# Substitutions in a minibinder against a Burkholderiales SMI1/KNR4 family protein

A methionine projects from a helix in the middle of this site, flanked by arginines on one side and by aromatic and acidic residues on the other. The target is an SMI1/KNR4 family protein from Burkholderiales, and the binder is a 64-residue minibinder. All structures and effects below come from computational prediction, and real binding may differ.

Target sequence: MHSDPFFYSKEQRLMHRQWEKFEEWLKANKRAVLADLNPPADVAAVRDLQGKLRVVLPDDFIGCLKIHNGQRGEAEPLFGAHAFLPSRRVLMSWSTWNDLLEGGDFDGQEARPDGTVKPVWWSAGWIPFASNGGGDYLCLDMDPPTQGKMGQIIRVYHDVADRIVIAPGFGPWFDRFVNEKCS

Starting binder: MTDEEKIVAEYFKEVYGLSLTKFIIKALVHDVKAVDSGDFQEEDGPVLYKILKEILDLFKEKLN

Computed backbone of the complex, before any changes:
Amino acid sequence: MHSDPFFYSKEQRLMHRQWEKFEEWLKANKRAVLADLNPPADVAAVRDLQGKLRVVLPDDFIGCLKIHNGQRGEAEPLFGAHAFLPSRRVLMSWSTWNDLLEGGDFDGQEARPDGTVKPVWWSAGWIPFASNGGGDYLCLDMDPPTQGKMGQIIRVYHDVADRIVIAPGFGPWFDRFVNEKCS
Amino acid sequence: MTDEEKIVAEYFKEVYGLSLTKFIIKALVHDVKAVDSGDFQEEDGPVLYKILKEILDLFKEKLN
């Protein structure tokens, strides 16, 4: 019926356009960062990621991974202070957070959420896609409360209570980041 | 904490002069195990992979 690789969402096509703009900027300004980007995640890598996370990821984020599967980590972070994580490091970070939560390492800690983020220290529905290397992440929020938005982008810190919404979705976040970076 | 966590903490203190947070120690133990299982490979982060591999060798030497 459709194992067809030509079925792309609108969000995935828009992601290609923004990456072309960003890659031209990187080629002119940050060649080491451009060389640090991984090749596209293939279909199997995306299916494995979603299967292990037990979530359906937003199409615009999948589109991003299918252009570059994060960065190797040999150059500076792509997203300001945060490195763009390859799918395997997404899973590793997510698993670490889950284990620390289950092991009681955050017992007695109370989150200080944005009013549109679940009032917990960690949720298995928070999917870390970028890291500063020190335990702080940008996450897709796939577990928002009713007043929050599925797929909203949040900052999560390992040692402070703040949980901050920074964008309504990955696509809008990436668009803004690229436009500001490349202006 | 665990023997694995102690090895990680000592490695970074002795090799880099760094005192790590509890979160980072536990994350590094997870990463070392991912190297052992093949879930984290050199192409996923060559600098980090080299460090994790050295720690994995210490786990094998000191714990088993």
């Amino acid at each position: 019926m459709h194992s067809d690789p030509f079925f792309y969402s609108k969000e995935q096509r828009l992601m290609h356009r923004q990456w072309e703009k960003f890659e031209e900027w990187l080629k002119a300004n940050k060649r080491a960062v451009l060389a640090d980007l991984n090749p596209p995640a293939d279909v199997a890598a995306v299916r494995d990621l979603q299967g292990k996370l037990r979530v359906v990821l937003p199409d615009d984020f999948i589109g991003c991974l299918k252009i570059h599967n994060g960065q190797r980590g040999e150059a500076e972070p792509l997203f300001g202070a945060h490195a763009f994580l390859p799918s395997r490091r997404v899973l590793m970070s997510w698993s670490t957070w889950n284990d620390l939560l289950e092991g009681g390492d955050f017992d007695g800690q109370e989150a200080r959420p944005d009013g549109t983020v679940k009032p917990v220290w960690w949720s298995a529905g928070w999917i870390p896609f970028a890291s500063n290397g020190g335990g702080d992440y940008l996450c897709l929020d796939m577990d928002p409360p009713t007043q929050g938005k599925m797929g909203q982008i949040i900052r999560v810190y390992h040692d402070v209570a703040d949980r901050i919404v920074i964008a309504p979705g990955f696509g809008p976040w990436f668009d803004r980041f690229v436009n500001e970076k490349c202006s | 904490m665990t023997d694995e966590e102690k090895i990680v903490a000592e490695y970074f203190k002795e090799v880099y002069g760094l005192s790590l947070t509890k979160f980072i120690i536990k994350a590094l133990v997870h990463d070392v195990k991912a190297v052992d299982s093949g879930d984290f490979q050199e192409e996923d982060g060559p600098v980090l992979y080299k460090i994790l591999k050295e720690i994995l060798d210490l786990f094998k030497e000191k714990l088993n």

The binder's second helix supplied most of the starting interface. Binder F23 sat against the aromatic patch around target W97 and F106, binder H30 hydrogen-bonded to target D99, and binder D31 and A34 touched that methionine, target M92. The following loop met target R88 and R89, and the third helix reached target R72 and E74. Each mutant was built on the best design so far, and only predicted improvements were carried forward.

## 1. K26L/F40I

With K26L/F40I, predicted affinity diminished versus the starting design. In the second helix, leucine kept the lysine's contact with target L100 but lost D105. In the loop, isoleucine still touched target M92 but no longer R89. Losing either a charge near an aspartate or a ring against an arginine could explain the drop.

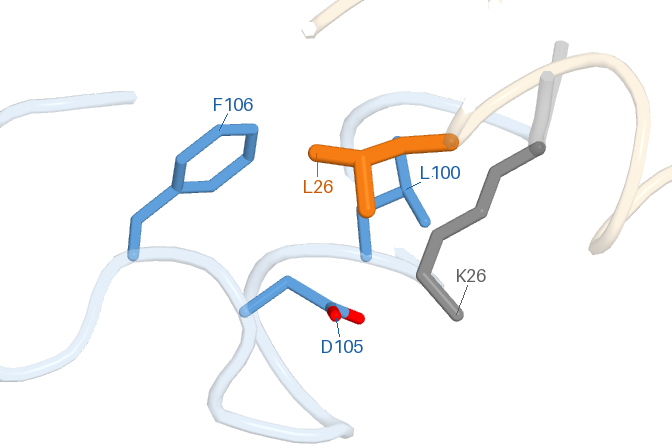
K26L beside target L100, D105 and F106, with the old side chain gray, the new one orange and target residues blue. Dashes in these pictures mark polar contacts in a single prediction; the description keeps to bonds found in a majority of the models.

## 2. L20P

Carrying L20P, the binder was predicted to bind better, and this became the best design so far. Position 20 lies in the loop before the second helix, where neither residue made steady contact with the target. Contacts don't explain the gain, though proline may have helped by restricting the loop's backbone.

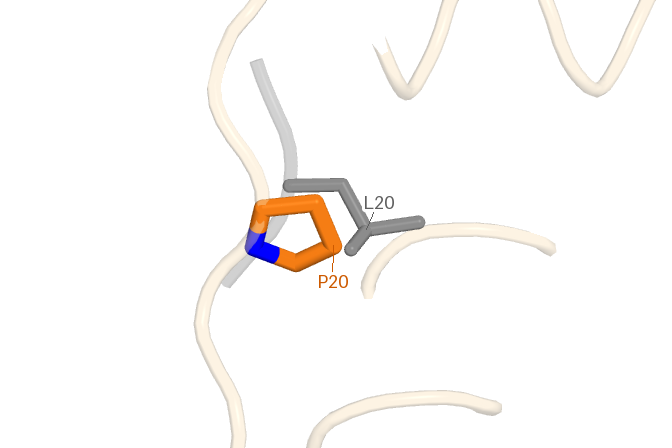
L20P, with no target residue near enough to draw.

## 3. A27K/D44E

As far as modelled binding went, A27K/D44E was detrimental. In the second helix, lysine pressed against target T96, which alanine had only grazed. In the loop, glutamate kept the contact with target R88 and added a salt bridge. However, binder D31 lost its hydrogen bond to target T96, a cost that may have outweighed the additions.

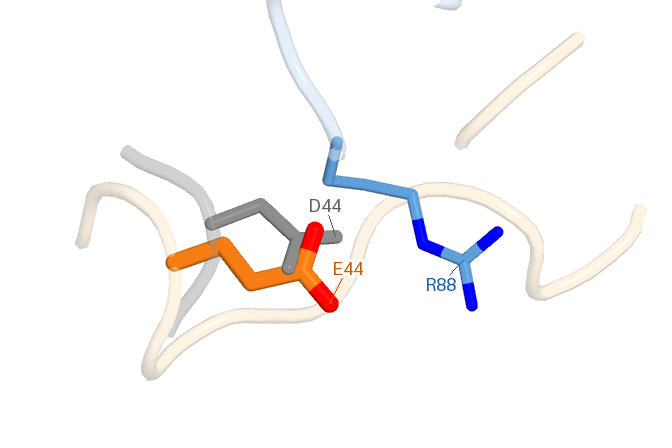
D44E beside target R88.

## 4. A27T/L48M

Predicted binding strength for A27T/L48M was lower than for the best design so far. Threonine made fuller contact with target T96, and binder D31 again lost its hydrogen bond there. In the third helix, methionine gave up leucine's contact with target R89. Either loss could be responsible, and a new backbone hydrogen bond from binder G38 to target R88 did not compensate.

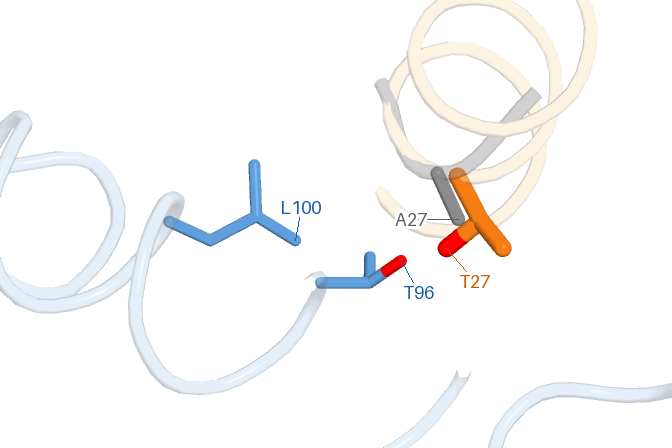
A27T beside target T96 and L100.

## 5. D31M

D31M left computed affinity diminished versus the best design so far. Methionine lay against target M92, as aspartate had, but the hydrogen bond to target T96 disappeared. This single substitution suggests that position 31 benefits from a polar partner for the threonine hydroxyl, despite its greasy neighbor.

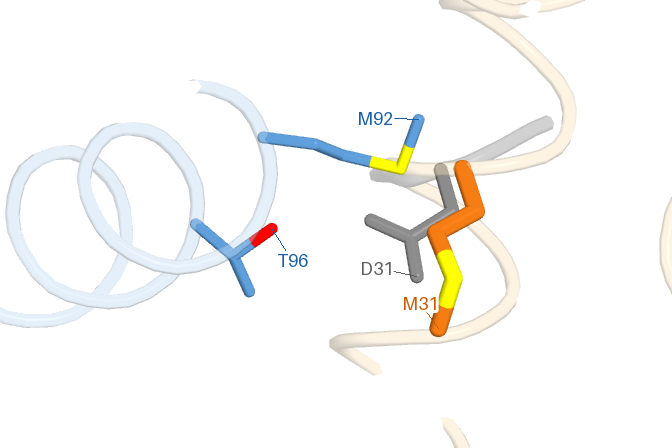
D31M beside target M92 and T96.

## 6. D44P

Carrying D44P, the binder was predicted to be severely impaired in binding. Aspartate had rested against target R88, whereas the mutant could not be placed reliably on the target, leaving no new contacts to interpret. Proline removes a negative charge near the arginine and constrains the loop, and either might have mattered.

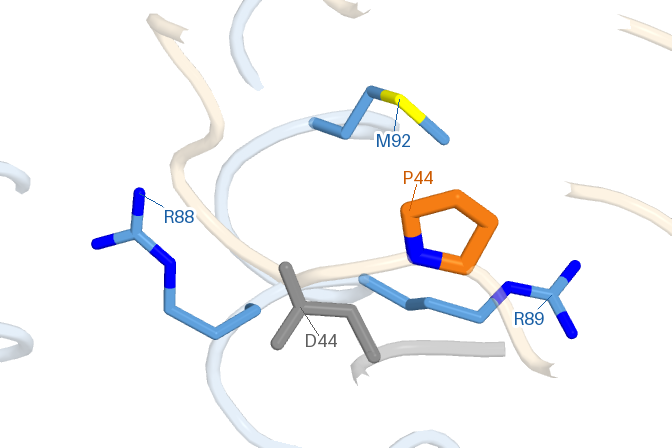
D44P laid onto the earlier design's pose, beside target R88, R89 and M92.

## 7. D31N/F40Y

For predicted binding, D31N/F40Y was detrimental. Asparagine preserved both the contact with target M92 and the hydrogen bond to T96. Tyrosine stayed on target M92 but lost R89, just as isoleucine had. That recurrence points toward phenylalanine being preferred at binder position 40, although the missing charge at 31 could also have contributed.

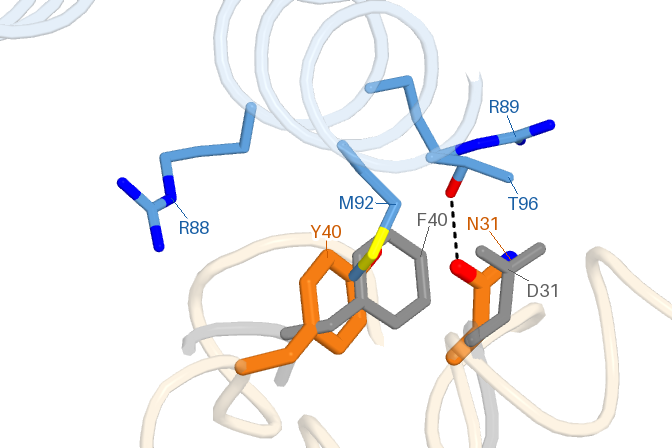
F40Y and D31N beside target R88, R89, M92 and T96.

## 8. S19P

Modelled binding strength for S19P was higher than for the best design so far, so it was kept alongside L20P. Neither serine nor proline steadily touched the target from this loop, but nearby contacts rearranged. Binder F23 exchanged target L100, G135 and H158 for Q109 and W121, while binder I24 gained target W97. The adjacent prolines may have adjusted how the helix met the aromatic patch.

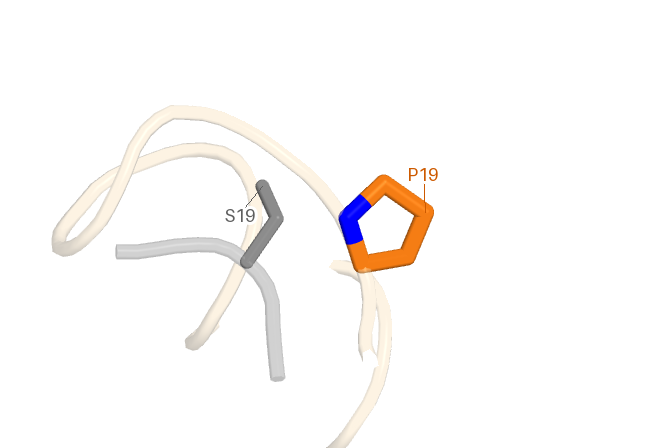
S19P, with no target residue near enough to draw.

## 9. F23R/A34Y

With F23R/A34Y, predicted affinity improved, and both second-helix substitutions were carried forward. Arginine lost target W121 but still lay against W97 and F106. Its charged end suited the patch's polar rim: the residue formed a salt bridge with target D105 and hydrogen bonds to Q109 and the backbones of D105 and H158.

Where alanine had only brushed target M92, tyrosine covered M92 and S95 and hydrogen-bonded to D99. Elsewhere, the third helix gained contacts with target E74 and R89, while binder K26 and A27 lost some packing. This mutant alone could not apportion the credit.

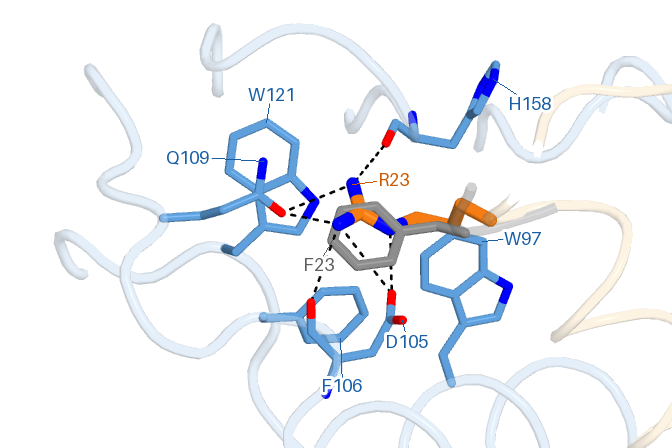
F23R among target W97, D105, F106, Q109, W121 and H158.

## 10. Y34A

Carrying the reversion Y34A, the binder was expected to bind far more weakly than the best design so far. Alanine touched target M92 but reached neither S95 nor D99, and binder D31 and L52 also lost packing. Tyrosine therefore appeared important, probably because its ring covers the helix surface while its hydroxyl reaches the aspartate.

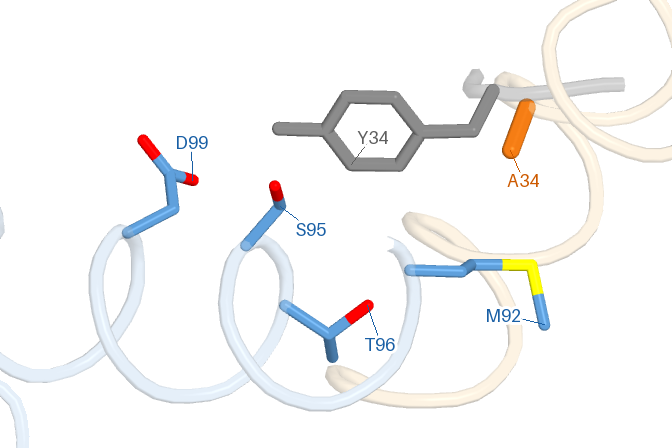
Y34A beside target M92, S95, T96 and D99.

## 11. R23Y/P46I

As far as computed binding went, R23Y/P46I was detrimental. Tyrosine retained much of arginine's footprint but lacked the salt bridge to target D105 and the bond to the H158 backbone. In the third helix, isoleucine extended proline's contact with target R72 to G73 and E74 and added a backbone hydrogen bond with R72. Meanwhile, binder Y34 and D39 lost their hydrogen bonds to target D99 and R88, respectively, so the cost may have arisen away from the substituted positions.

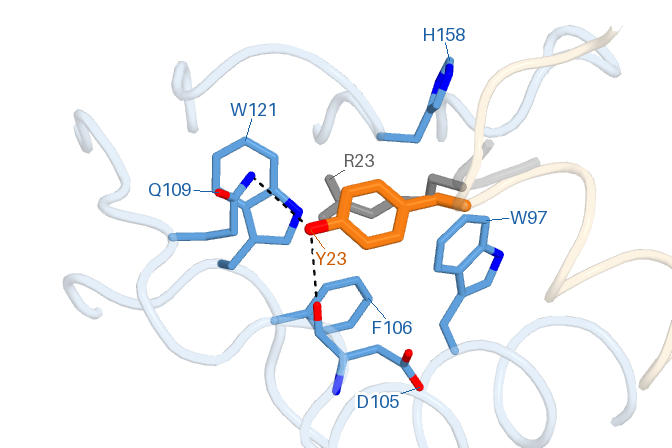
R23Y among target W97, D105, F106, Q109, W121 and H158.

## 12. R23F

Predicted binding strength for R23F was about level with the best design so far, which kept its arginine. Phenylalanine made none of the polar bonds but nestled against target W97, F106, Q109 and W121, and binder K26 and A27 recovered their packing. The two residues looked like comparable solutions, implying that A34Y drove the gain in mutant 9.

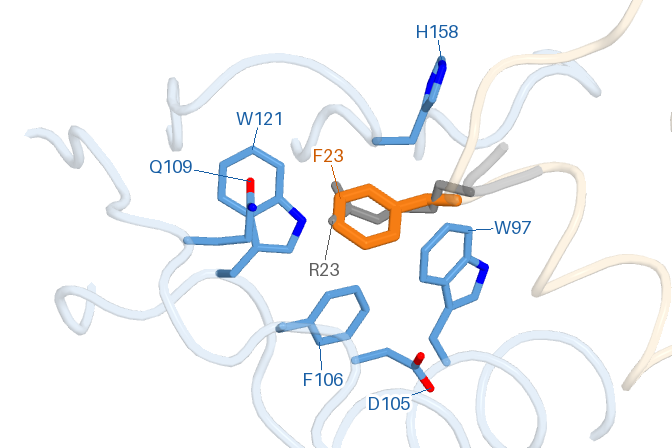
R23F among target W97, D105, F106, Q109, W121 and H158.

## 13. D44L

D44L sharply diminished predicted affinity. As with proline, replacing the aspartate beside target R88 left no dependable bound arrangement. Since leucine lacks proline's backbone restriction, the likelier shared cause was the loss of a small acidic side chain, which may both complement the arginine and shape the loop.

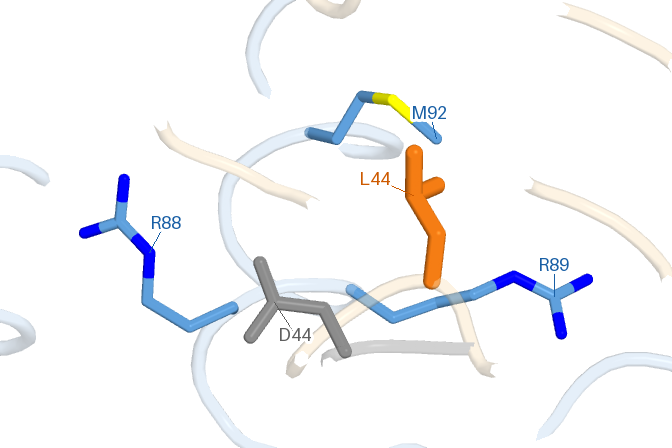
D44L laid onto the earlier design's pose, beside target R88, R89 and M92.

## 14. H30K/V47S

Carrying H30K/V47S, the binder was greatly impaired in modelled binding. Lysine touched target T96, D99 and L100, as histidine had, but lost the hydrogen bond to D99 despite its complementary charge. In the third helix, serine replaced valine's packing against target E74 with hydrogen bonds. The binder also shifted, and its R23, D31 and L52 lost contacts, suggesting a broad disturbance that cannot be pinned on either substitution.

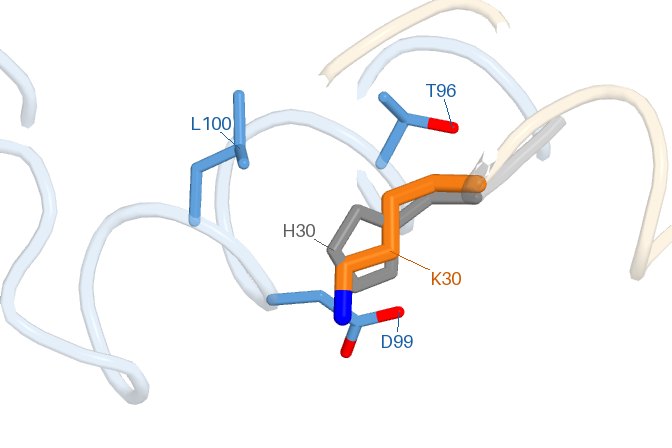
H30K beside target T96, D99 and L100.

## 15. H30W/D31W

For predicted binding, H30W/D31W was strongly detrimental. Histidine and aspartate had hydrogen-bonded to target D99 and T96, respectively, while the mutant had no trustworthy placement. Neighboring tryptophans were plausibly too bulky for this close, partly polar meeting of helices.

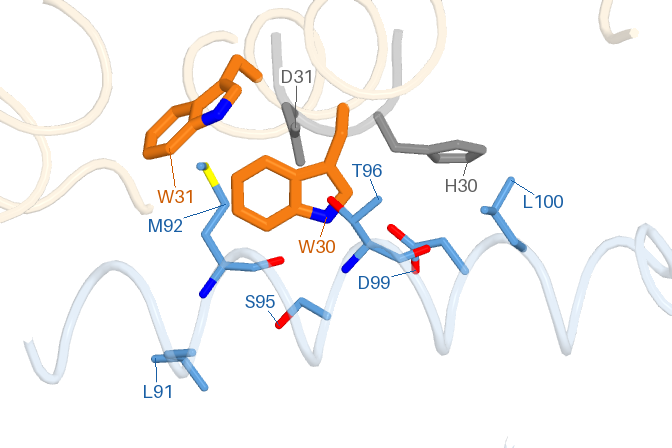
H30W and D31W laid onto the earlier design's pose, beside target L91, M92, S95, T96, D99 and L100.

## 16. A27K

Computed binding strength for A27K alone was lower than for the best design so far. Alanine had skimmed target T96 and L100, whereas lysine hydrogen-bonded to T96 and leaned on W97. Binder Y34 and L48 gained contacts too, so contacts don't explain the decline. Every mutant that enlarged position 27 fared worse, hinting at limited room.

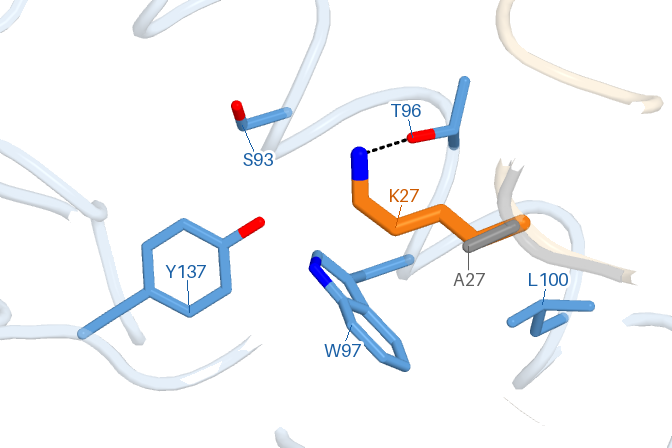
A27K beside target S93, T96, W97, L100 and Y137.

## 17. I24R

With I24R, expected affinity diminished. Early in the second helix, isoleucine had fitted against target W97, G134 and H158. Arginine kept target G134 and bonded to the G133 backbone, but left both rings. The new hydrogen bond apparently did not repay the lost nonpolar packing.

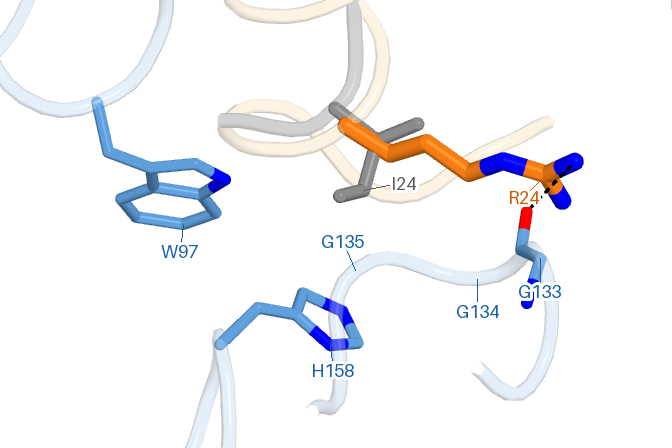
I24R beside target W97, G133, G134, G135 and H158.

## 18. K26R/D39L

Carrying K26R/D39L, the binder was improved in predicted binding, and both substitutions were kept. Arginine maintained lysine's salt bridge with target D105. In the loop, leucine preserved the backbone hydrogen bond to target R88 and added packing against L91 and M92. That hydrophobic contact is an appealing explanation, but neither substitution was tested alone.

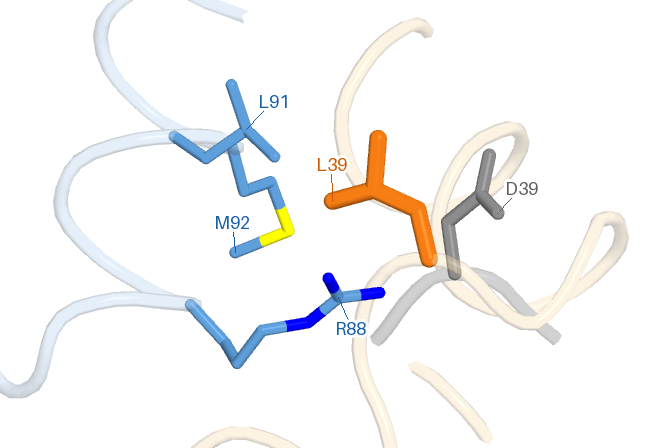
D39L beside target R88, L91 and M92.

## What the predictions favor

The overall best design was S19P/L20P/F23R/K26R/A34Y/D39L. It had a confidently modelled interface and was predicted to bind far better than the start.

Final binder: MTDEEKIVAEYFKEVYGLPPTKRIIRALVHDVKYVDSGLFQEEDGPVLYKILKEILDLFKEKLN

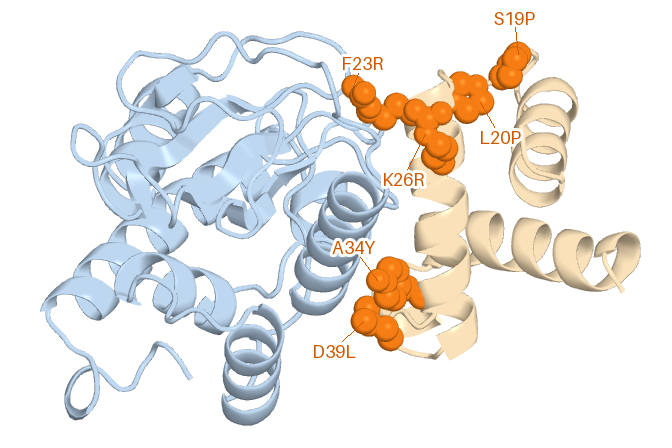
The final complex, with the target pale blue, the binder pale orange and side chains that differ from the start as orange spheres.

The predictions favor surrounding target M92 with hydrophobic surface while satisfying its polar neighbors. The clearest case is tyrosine at binder position 34, which also reaches target D99. Binder L39 and F40 add to that cover, although their evidence comes from paired substitutions. Along the same target helix, the preferred binder residues are histidine at 30, aspartate at 31 and a small alanine at 27.

At the aromatic end, binder position 23 accepts arginine or phenylalanine, 24 favors isoleucine over arginine, and 26 seems suited to a positive charge facing target D105. At the arginine end, the predictions strongly favor binder D44 beside target R88 over nonpolar replacements. Prolines at binder positions 19 and 20 are favored without steady target contact.

On the binder, the predictions argue against shrinking Y34, enlarging A27, crowding positions 30 and 31 with tryptophans, making D31 or D44 hydrophobic, and trading established packing for an extra hydrogen bond.